The starting design is a 71-residue helical minibinder, modelled against the 8-oxo-dGTP diphosphatase of Moraxella. All structures and effects on binding described here are computed rather than measured.

Target sequence: MTTKCKTSPKITPVAVAVLRYGDEFLLAIRHAHQHQGGKLEFVGGKIESNETPQTTIIREVGEELGLDISTNSMCEFGQICHDYGDKMVRLYVYEIALTDSQYLDFKDKKFGLDNQALLWLDKMTLLQSDERFPQANQQILVWLDNK

Starting binder sequence: MTEEEKREERVKRVVEAIKEYAKENGIEITEEEFEQMVEIAKLYAKAISKSGWKRMSDEEMAEFIVDIVLN

Predicted complex (target, then binder):
């Protein structure tokens, strides 16, 4: 029961990039030692105090993949607020369509720059894999199913 | 054999290859690490062939998965 505290829990803002080429989606495997290690994740990270969700996504995709998406269009899916019990997180979720050259560069890569394993899933497989994602991310799959 | 049955058979072969690779190289794998390796094998069995899964031998995939979990 959290009603004993008068201050609201701190909400950590996080930006999430759904990187897409056609009907294919780029995912990473969370490092085994991290919270919810071994699950699938979309690229993203904490929004820093001087950033927007969009500038966070550009930075995180560059840092994690070495990919420059500063000129790509970004389509907002929405926001997800999730209570992990010990913290609250607000996810700002954007979809980014990769160009042909970006896709060709990444389609055979096995690892990101932080040594995280990469894989591509088609939409149908992605939607059938909801248990492999952290609970906060499962709403993203619902949005993809509705598009 | 259905596509799902083919994927399940590939996962079984890769899991056995993981065990053999660890034994041959004196690699100790905890129960938790092994469970993660099995789950990763299942993920890659579902991945688009562009991720290279189908082109890797069972042994190559076993080494790849061990690297993912232990490094």
């Amino acid at each position: 029961m959290t009603t004993k505290c008068k201050t609201s829990p701190k909400i950590t803002p996080v930006a999430v990039a759904v990187l897409r080429y056609g009907d294919e989606f780029l995912l990473a495997i969370r490092h085994a030692h991290q919270h919810q290690g071994g699950k699938l994740e979309f690229v993203g990270g904490k929004i820093e105090s001087n950033e927007t969700p969009q500038t966070t996504i550009i930075r995180e995709v560059g840092e994690e993949l070495g990919l420059d998406i500063s000129t790509n269009s970004m389509c907002e899916f929405g926001q997800i607020c999730h209570d992990y019990g010990d913290k609250m997180v607000r996810l700002y979720v954007y979809e980014i369509a990769l160009t042909d050259s970006q896709y060709l560069d990444f389609k055979d890569k096995k690892f990101g720059l932080d040594n995280q394993a990469l894989l591509w899933l088609d939409k149908m497989t992605l939607l059938q894999s909801d248990e492999r994602f952290p609970q906060a991310n499962q709403q993203i799959l619902v949005w993809l199913d509705n598009k | 054999m259905t596509e799902e049955e083919k994927r399940e058979e590939r996962v079984k072969r890769v899991v056995e290859a993981i065990k053999e690779y660890a034994k041959e190289n004196g690699i100790e794998i905890t129960e938790e690490e092994f469970e993660q390796m099995v789950e990763i094998a299942k993920l890659y069995a579902k991945a688009i062939s562009k991720s290279g899964w189908k082109r890797m031998s069972d042994e190559e995939m076993a080494e790849f998965i061990v690297d993912i979990v232990l490094n």

The binder's helix 2 supplies most of the interface. Its I40, L43, Y44 and A47 cover a hydrophobic patch formed by target I29, L40 and L119, while its Y44 and I48 hydrogen-bond to the backbone of target L118 and W120, respectively. Salt bridges flank the patch, from binder E39 to target R132 and from binder K50 to target E24. The following loop reaches target D108 and K110, and helix 3 rests its F64 on target F111 and its I68 on target A117. Each variant is compared with its parent, the best design so far.

Per the model, S51R with D67R probably does not alter affinity for the target. On helix 2, binder S51 only grazes target K107 and W120, whereas arginine forms a salt bridge with target E24, hydrogen-bonds to target Y103 and lies against target W120. Binder position 67, on helix 3, has no stable partner either way. The contacts do not explain the lack of gain, and the starting design remains the parent.

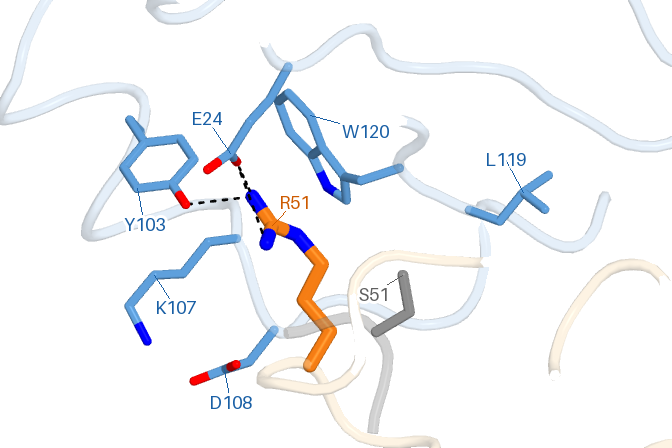
S51R near target E24, Y103, K107 and W120, with the old side chain gray, the new one orange and target residues blue. Each close-up shows one of several predicted models, with close polar atoms joined by dashes; only those that persist from model to model count as bonds in the text.

Predicted affinity for the S49Q, S51R, D67R and I68V variant goes up. Binder R67 now leans on target F111, and V68 adds that same ring to the isoleucine's contact with target A117. Binder Q49 and R51, on helix 2, make no lasting contact here. Better coverage of the aromatic ring is a plausible cause, though no change is isolated. All four are carried forward.

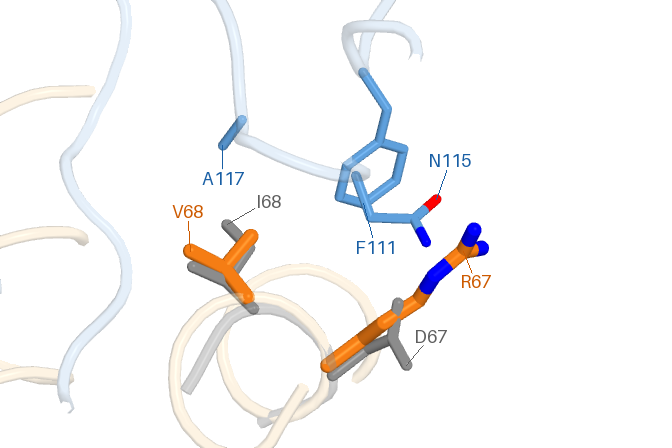
I68V and D67R beside target F111, N115 and A117.

The L43M and F64L variant is predicted to associate with the target far less readily than the parent. In the parent, binder L43 touches target L40 and R132, and binder F64 touches target K110 and F111. The variant cannot be placed reliably, so its contacts are unknown. Disturbing the packing of both helices at once may be too much, and neither change is kept.

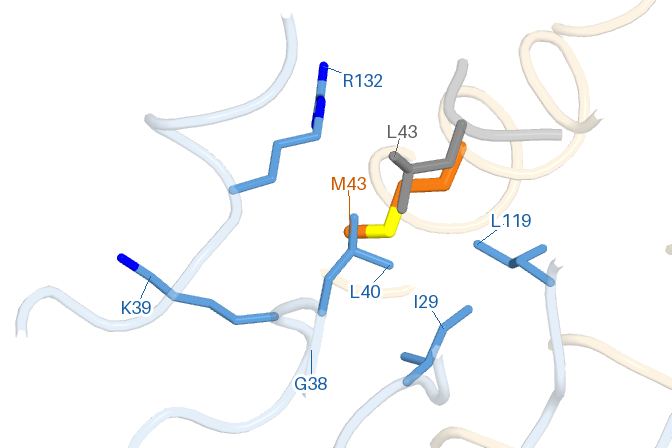
L43M among target I29, G38, K39, L40, L119 and R132.

After L43M alone, modelled affinity is reduced. Methionine still meets target L40 and R132, but binder E39 loses a backbone hydrogen bond with target R132, and binder M56 leaves target K110. Branched leucine may seat the helix better than a flexible methionine. The milder loss suggests that F64L adds to the damage in the previous variant. Leucine stays.

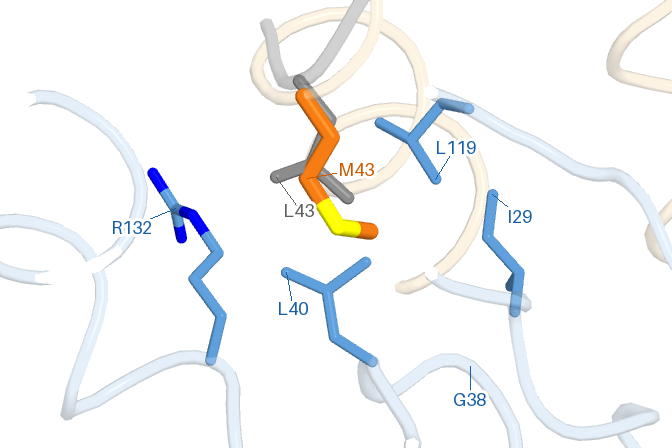
L43M on its own, near target I29, L40, L119 and R132.

Per the model, W53E with L70F probably boosts affinity. In the binder's loop, W53 has no regular partner, while glutamate forms a salt bridge with target K110, despite lying near the like charge of target D108. Binder position 70, on helix 3, makes no stable contact before or after, and binder K50 gains packing against target Y103 and K107. The new charge pair may contribute, but the changes are tested together, and both are kept.

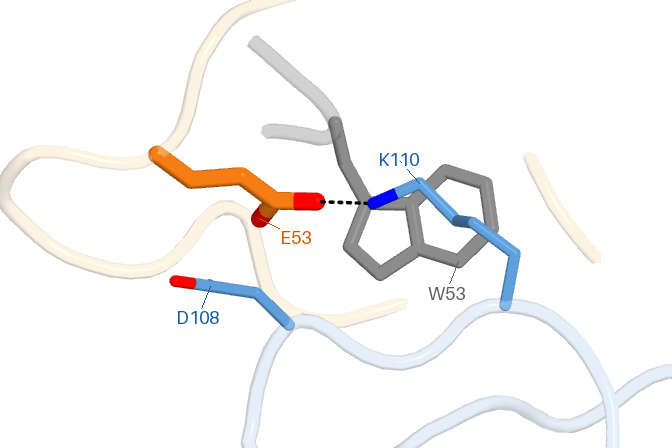
W53E near target D108 and K110, with the old binder laid onto the new pose.

Predicted affinity for the E39A, I48V, R67D and V68I variant goes down. Alanine at binder position 39 gives up the salt bridge and backbone hydrogen bond with target R132, and binder positions 67 and 68 both let go of target F111. Binder V48 preserves the isoleucine's contacts, including the backbone bond to target W120. The lost interactions are thus the likelier cause, and the parent stands.

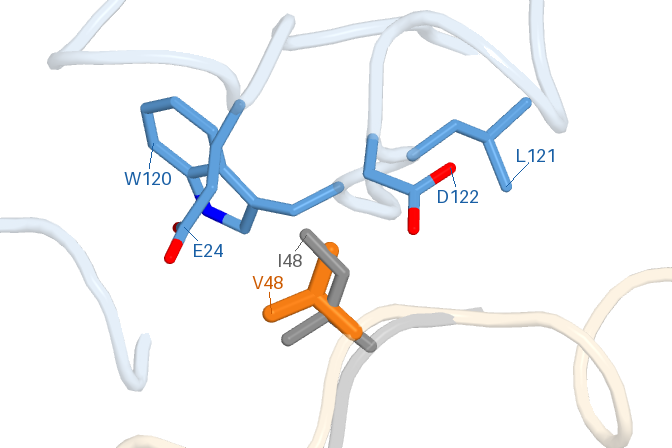
I48V against target E24, W120, L121 and D122.

With K46F, A47S, K50G and E53F, the binder is expected to associate far less readily than the parent. Binder positions 46 and 47 now only brush their former partners, target T125 and L119. Glycine removes binder K50's salt bridge to target E24, its hydrogen bond to target Y103 and its packing, and may also loosen the helix. Binder F53 cannot replace the charge pair with target K110. Blame cannot be divided among so many losses, and the set is dropped.

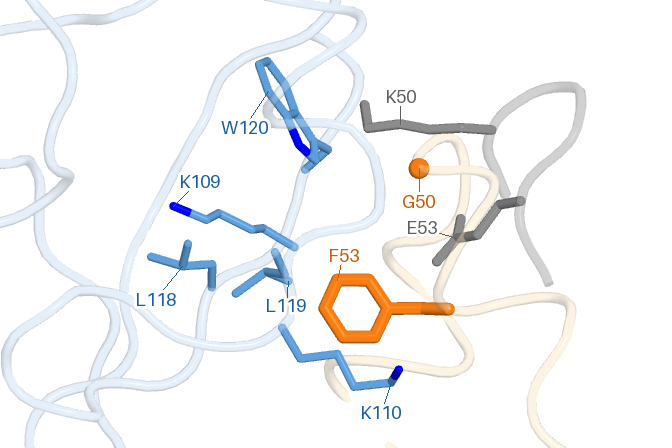
K50G and E53F near target K110, L119 and W120, with the old binder superimposed on the new pose.

After V69M, computed affinity is improved. Near the end of helix 3, valine scarcely reaches target A32. The longer methionine nestles against target A32 and G38, and its backbone hydrogen-bonds to that of the alanine. The binder shifts, bringing its Q36, I40 and L43 to target G37, G38 and L119, respectively, while its E39 and L43 lose their hold on target R132. Anchoring to this target loop appears to outweigh that loss, and M69 joins the parent.

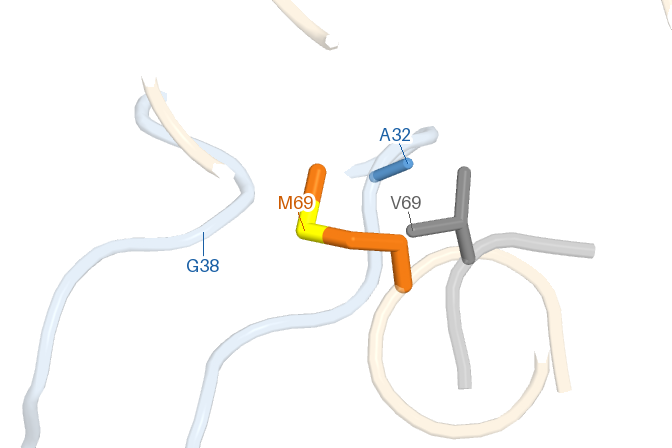
V69M beside target A32 and G38.

Per the model, combining E39F, L43I and M69V probably lowers affinity sharply. Binder F39 gains packing on target L40 and R132, while binder position 43 trades target L40 for L121. Binder V69 still touches target A32 but loses the backbone bond and the contact with target G38, and the pose moves. Undoing the favorable methionine probably accounts for part of the drop. None of these changes is kept.

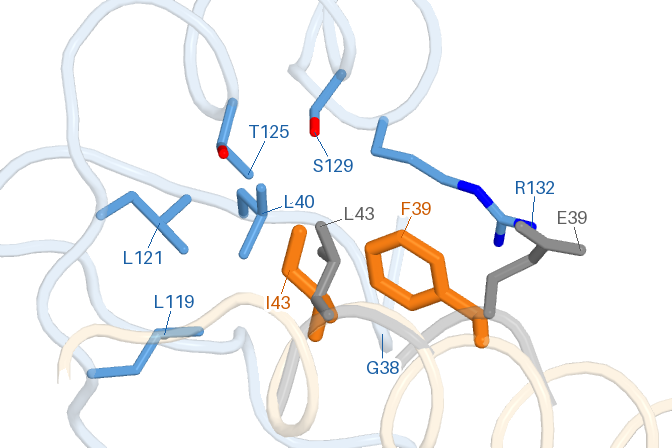
L43I and E39F near target L40, L119, L121 and R132.

Predicted affinity for the V68F variant goes down steeply. Binder V68 sits against target I29 and A117, and phenylalanine extends this to target H31, F111 and Q116. However, the binder moves, separating its I40 from target G38 and its L43 from target L119, and breaking its K50 salt bridge to target D122. The ring seems too bulky for the parent's pose, so extra local contacts come at a cost elsewhere. Valine stays.

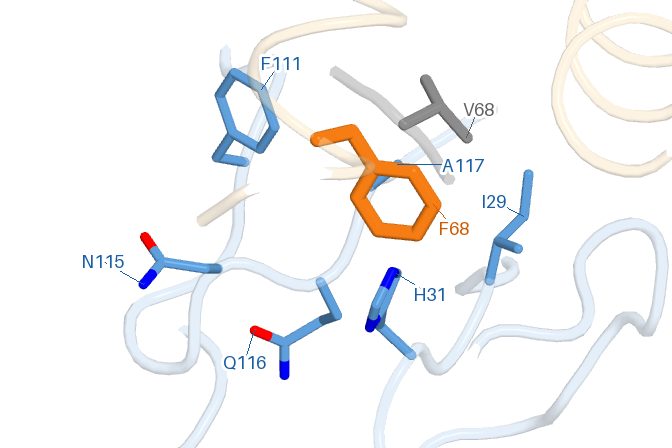
V68F among target I29, H31, F111, Q116 and A117.

The V68A variant is modelled as associating far less readily than the parent. Alanine only skims target I29 and A117, where valine fits closely. Binder F64 picks up target A117, but binder I40 loses target G38. With both a larger and a smaller side chain faring badly, this site appears to have a narrow size preference. The parent is retained.

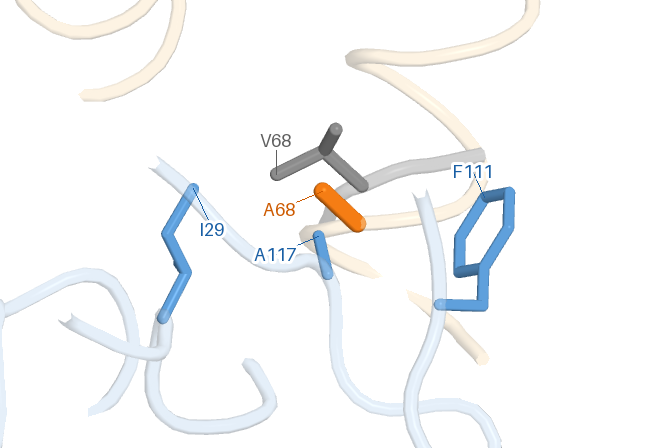
V68A beside target I29, F111 and A117.

After Q36D, M37T and E59R, predicted affinity is improved. On helix 2, binder position 36 exchanges a hydrogen bond to the backbone of target G37 for a salt bridge with target R132. Binder positions 37 and 59, on helices 2 and 3, have no persistent target contact before or after. Elsewhere, binder V68 regains target F111 and binder I40 leaves target G38. Giving the target's arginine an acidic partner again is a reasonable explanation, though not tested alone. All three changes are carried forward.

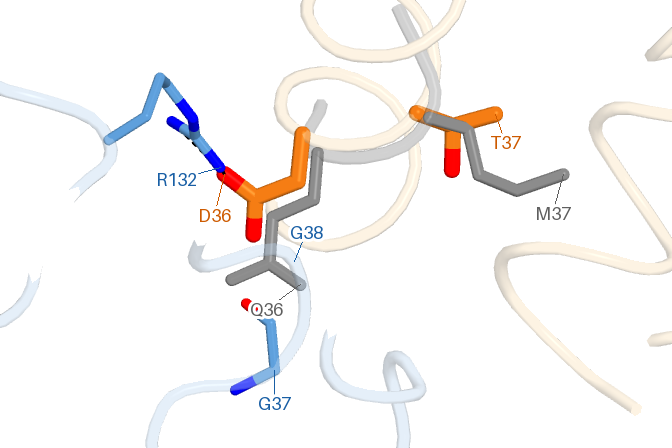
Q36D and M37T near target G37, G38 and R132.

Per the model, R10A, A41L and A47Q together probably leave affinity as it is. Binder positions 10 and 41, on helices 1 and 2, do not engage the target in either form. Binder Q47 reaches further than alanine, lying against target L119 and W120 and hydrogen-bonding to the latter's backbone, but binder K50 loses its hydrogen bond to target T125. Gain and loss may cancel, and the parent stays.

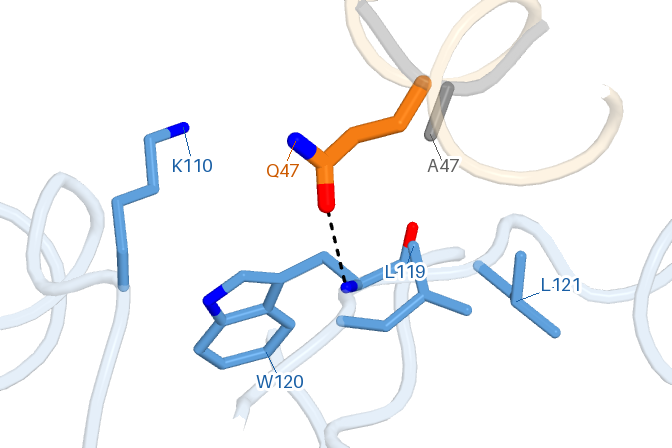
A47Q near target K110, L119, W120 and L121.

Predicted affinity for the R51M, V68I and M69V variant falls greatly. In the current parent, binder R51 forms a salt bridge with target E24, rests on target W120, and hydrogen-bonds to target Y103 and the backbone of target K107. Methionine cannot reproduce that polar network. The other changes enlarge the size-sensitive position 68 and remove binder M69 from its place on target A32 and G38. No dependable pose emerges to separate these possible causes, and all three changes are discarded.

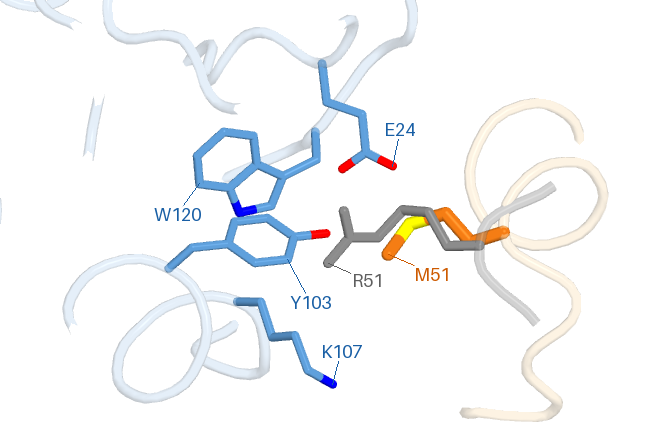
R51M beside target E24, Y103, K107 and W120.

The I40P, K46H, R51L and N71L variant is predicted to associate far less readily than the parent. Beforehand, binder I40 touches target I29, binder K46 touches target T125, and the binder's terminal N71 just reaches target H31. The new placement is too uncertain to interpret. Proline may distort helix 2, and leucine lacks the charge and hydrogen-bond donors of binder R51. The parent is kept.

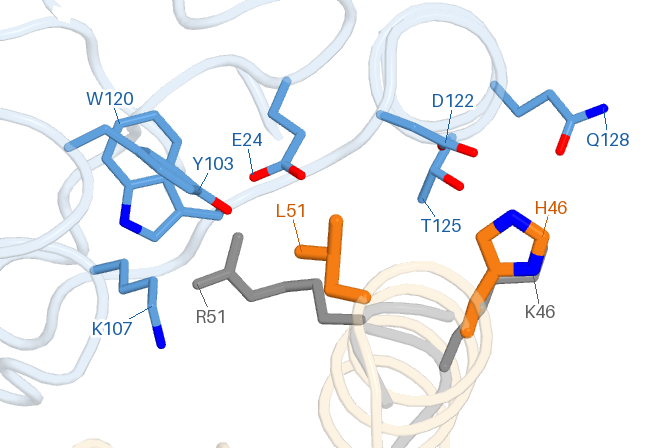
R51L and K46H near target E24, Y103, W120, D122 and T125.

After I40W, R51M, R67I and M69N, computed affinity is greatly reduced. These binder positions previously meet target I29, the site around E24, the F111 ring and the A32 loop, respectively. The model finds no convincing arrangement for the variant. Crowding by tryptophan, loss of the polar bonds at position 51 and loss of methionine packing at position 69 are all possible causes. Nothing is carried forward.

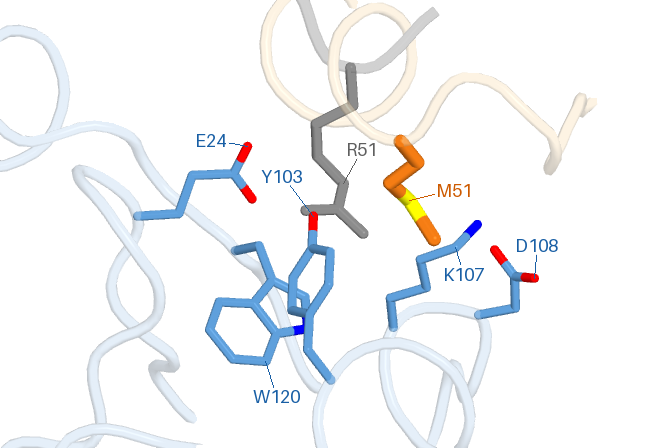
R51M among target E24, Y103, K107, D108 and W120.

Per the model, D36I, E53M, M69D and F70L together probably lower affinity by a wide margin. Binder D36 and E53 supply the acids that pair with target R132 and K110, and both become nonpolar. Aspartate puts a charge where binder M69 packs, and leucine replaces the F70 ring, which by now lies on target A32 and H33. Without a trustworthy pose, these remain chemical inferences about the loss. The parent stands.

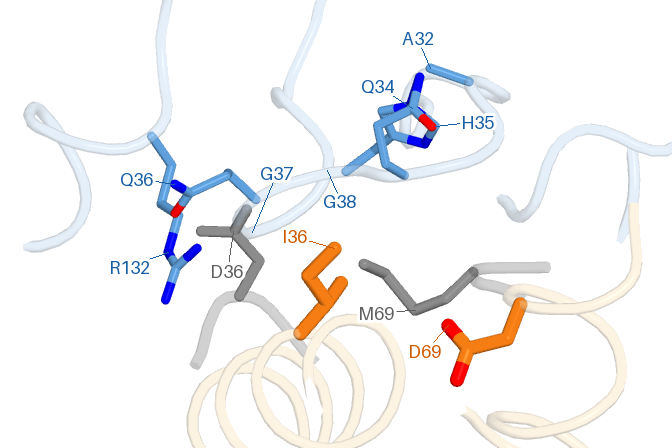
D36I and M69D near target A32, G37, G38 and R132.

Predicted affinity for the R51Y and N71S variant drops sharply. Tyrosine abandons the arginine's network around target E24, instead touching target L119 and hydrogen-bonding to the backbone of target W120. Binder position 71 stays marginal. As the binder shifts, its K50 moves from target D122 to target E24 and Y103, and its I40 loses target I29. Lysine taking over the site apparently does not compensate, and neither change is kept.

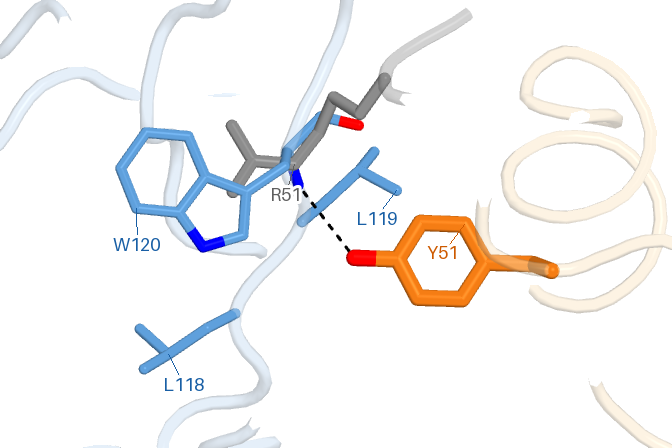
R51Y near target L118, L119 and W120, with the old binder overlaid on the new pose.

The R51L variant is expected to associate far less readily than the parent. Leucine offers nonpolar surface but cannot make arginine's bonds to target E24, Y103 and K107, and the model no longer settles on a binding mode. This single change shows how much the parent depends on binder R51, even though the residue brings no evident gain when first tried alongside D67R. Its value seems to depend on the surrounding design and pose. Arginine stays.

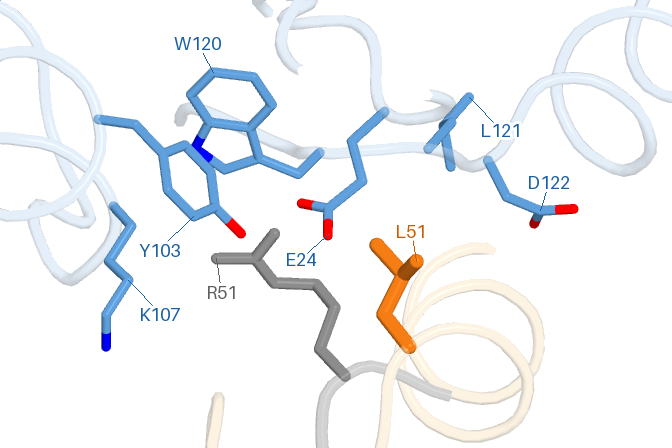
R51L among target E24, Y103, K107, W120, L121 and D122.

The best design overall is the parent produced by Q36D, M37T and E59R, which also inherits S49Q, S51R, W53E, D67R, I68V, V69M and L70F. Its predicted affinity is far better than that of the start, and its interface is modelled with confidence.

Final binder sequence: MTEEEKREERVKRVVEAIKEYAKENGIEITEEEFEDTVEIAKLYAKAIQKRGEKRMSDREMAEFIVRVMFN

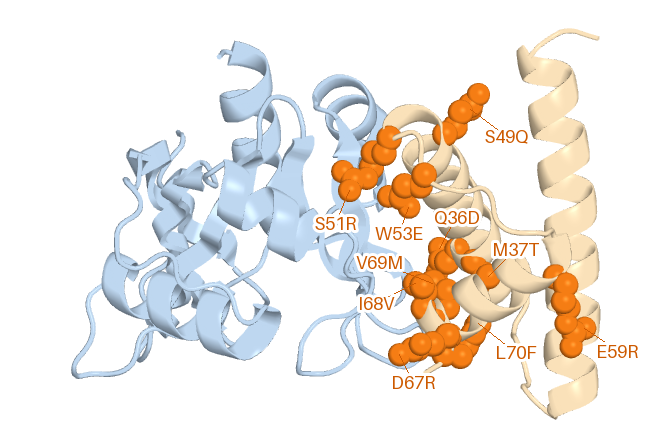
The whole final complex, with the target pale blue, the binder pale orange and side chains that differ from the start as orange spheres.

For this target, the predictions favor a closely fitted hydrophobic center bordered by complementary charges. Binder I40, L43 and Y44 cover target I29, L40 and L119, with leucine preferred to methionine at position 43. Binder F64, R67 and V68 gather around target F111, and binder M69 and F70 hold the loop at target A32. Single changes give the firmest support for a compact valine at 68, a long methionine at 69 and an arginine at 51, which can combine charge pairing, hydrogen bonding and packing at target E24, Y103 and W120.

At the edges, the predictions favor acids at binder positions 36 and 53, facing target R132 and K110, and a lysine at 50, facing target D122, although this evidence comes from combined changes. They argue against replacing binder R51 with a nonpolar or aromatic residue, making position 68 much larger or smaller, shortening M69, or adding local contacts at the expense of how the rest of the binder sits.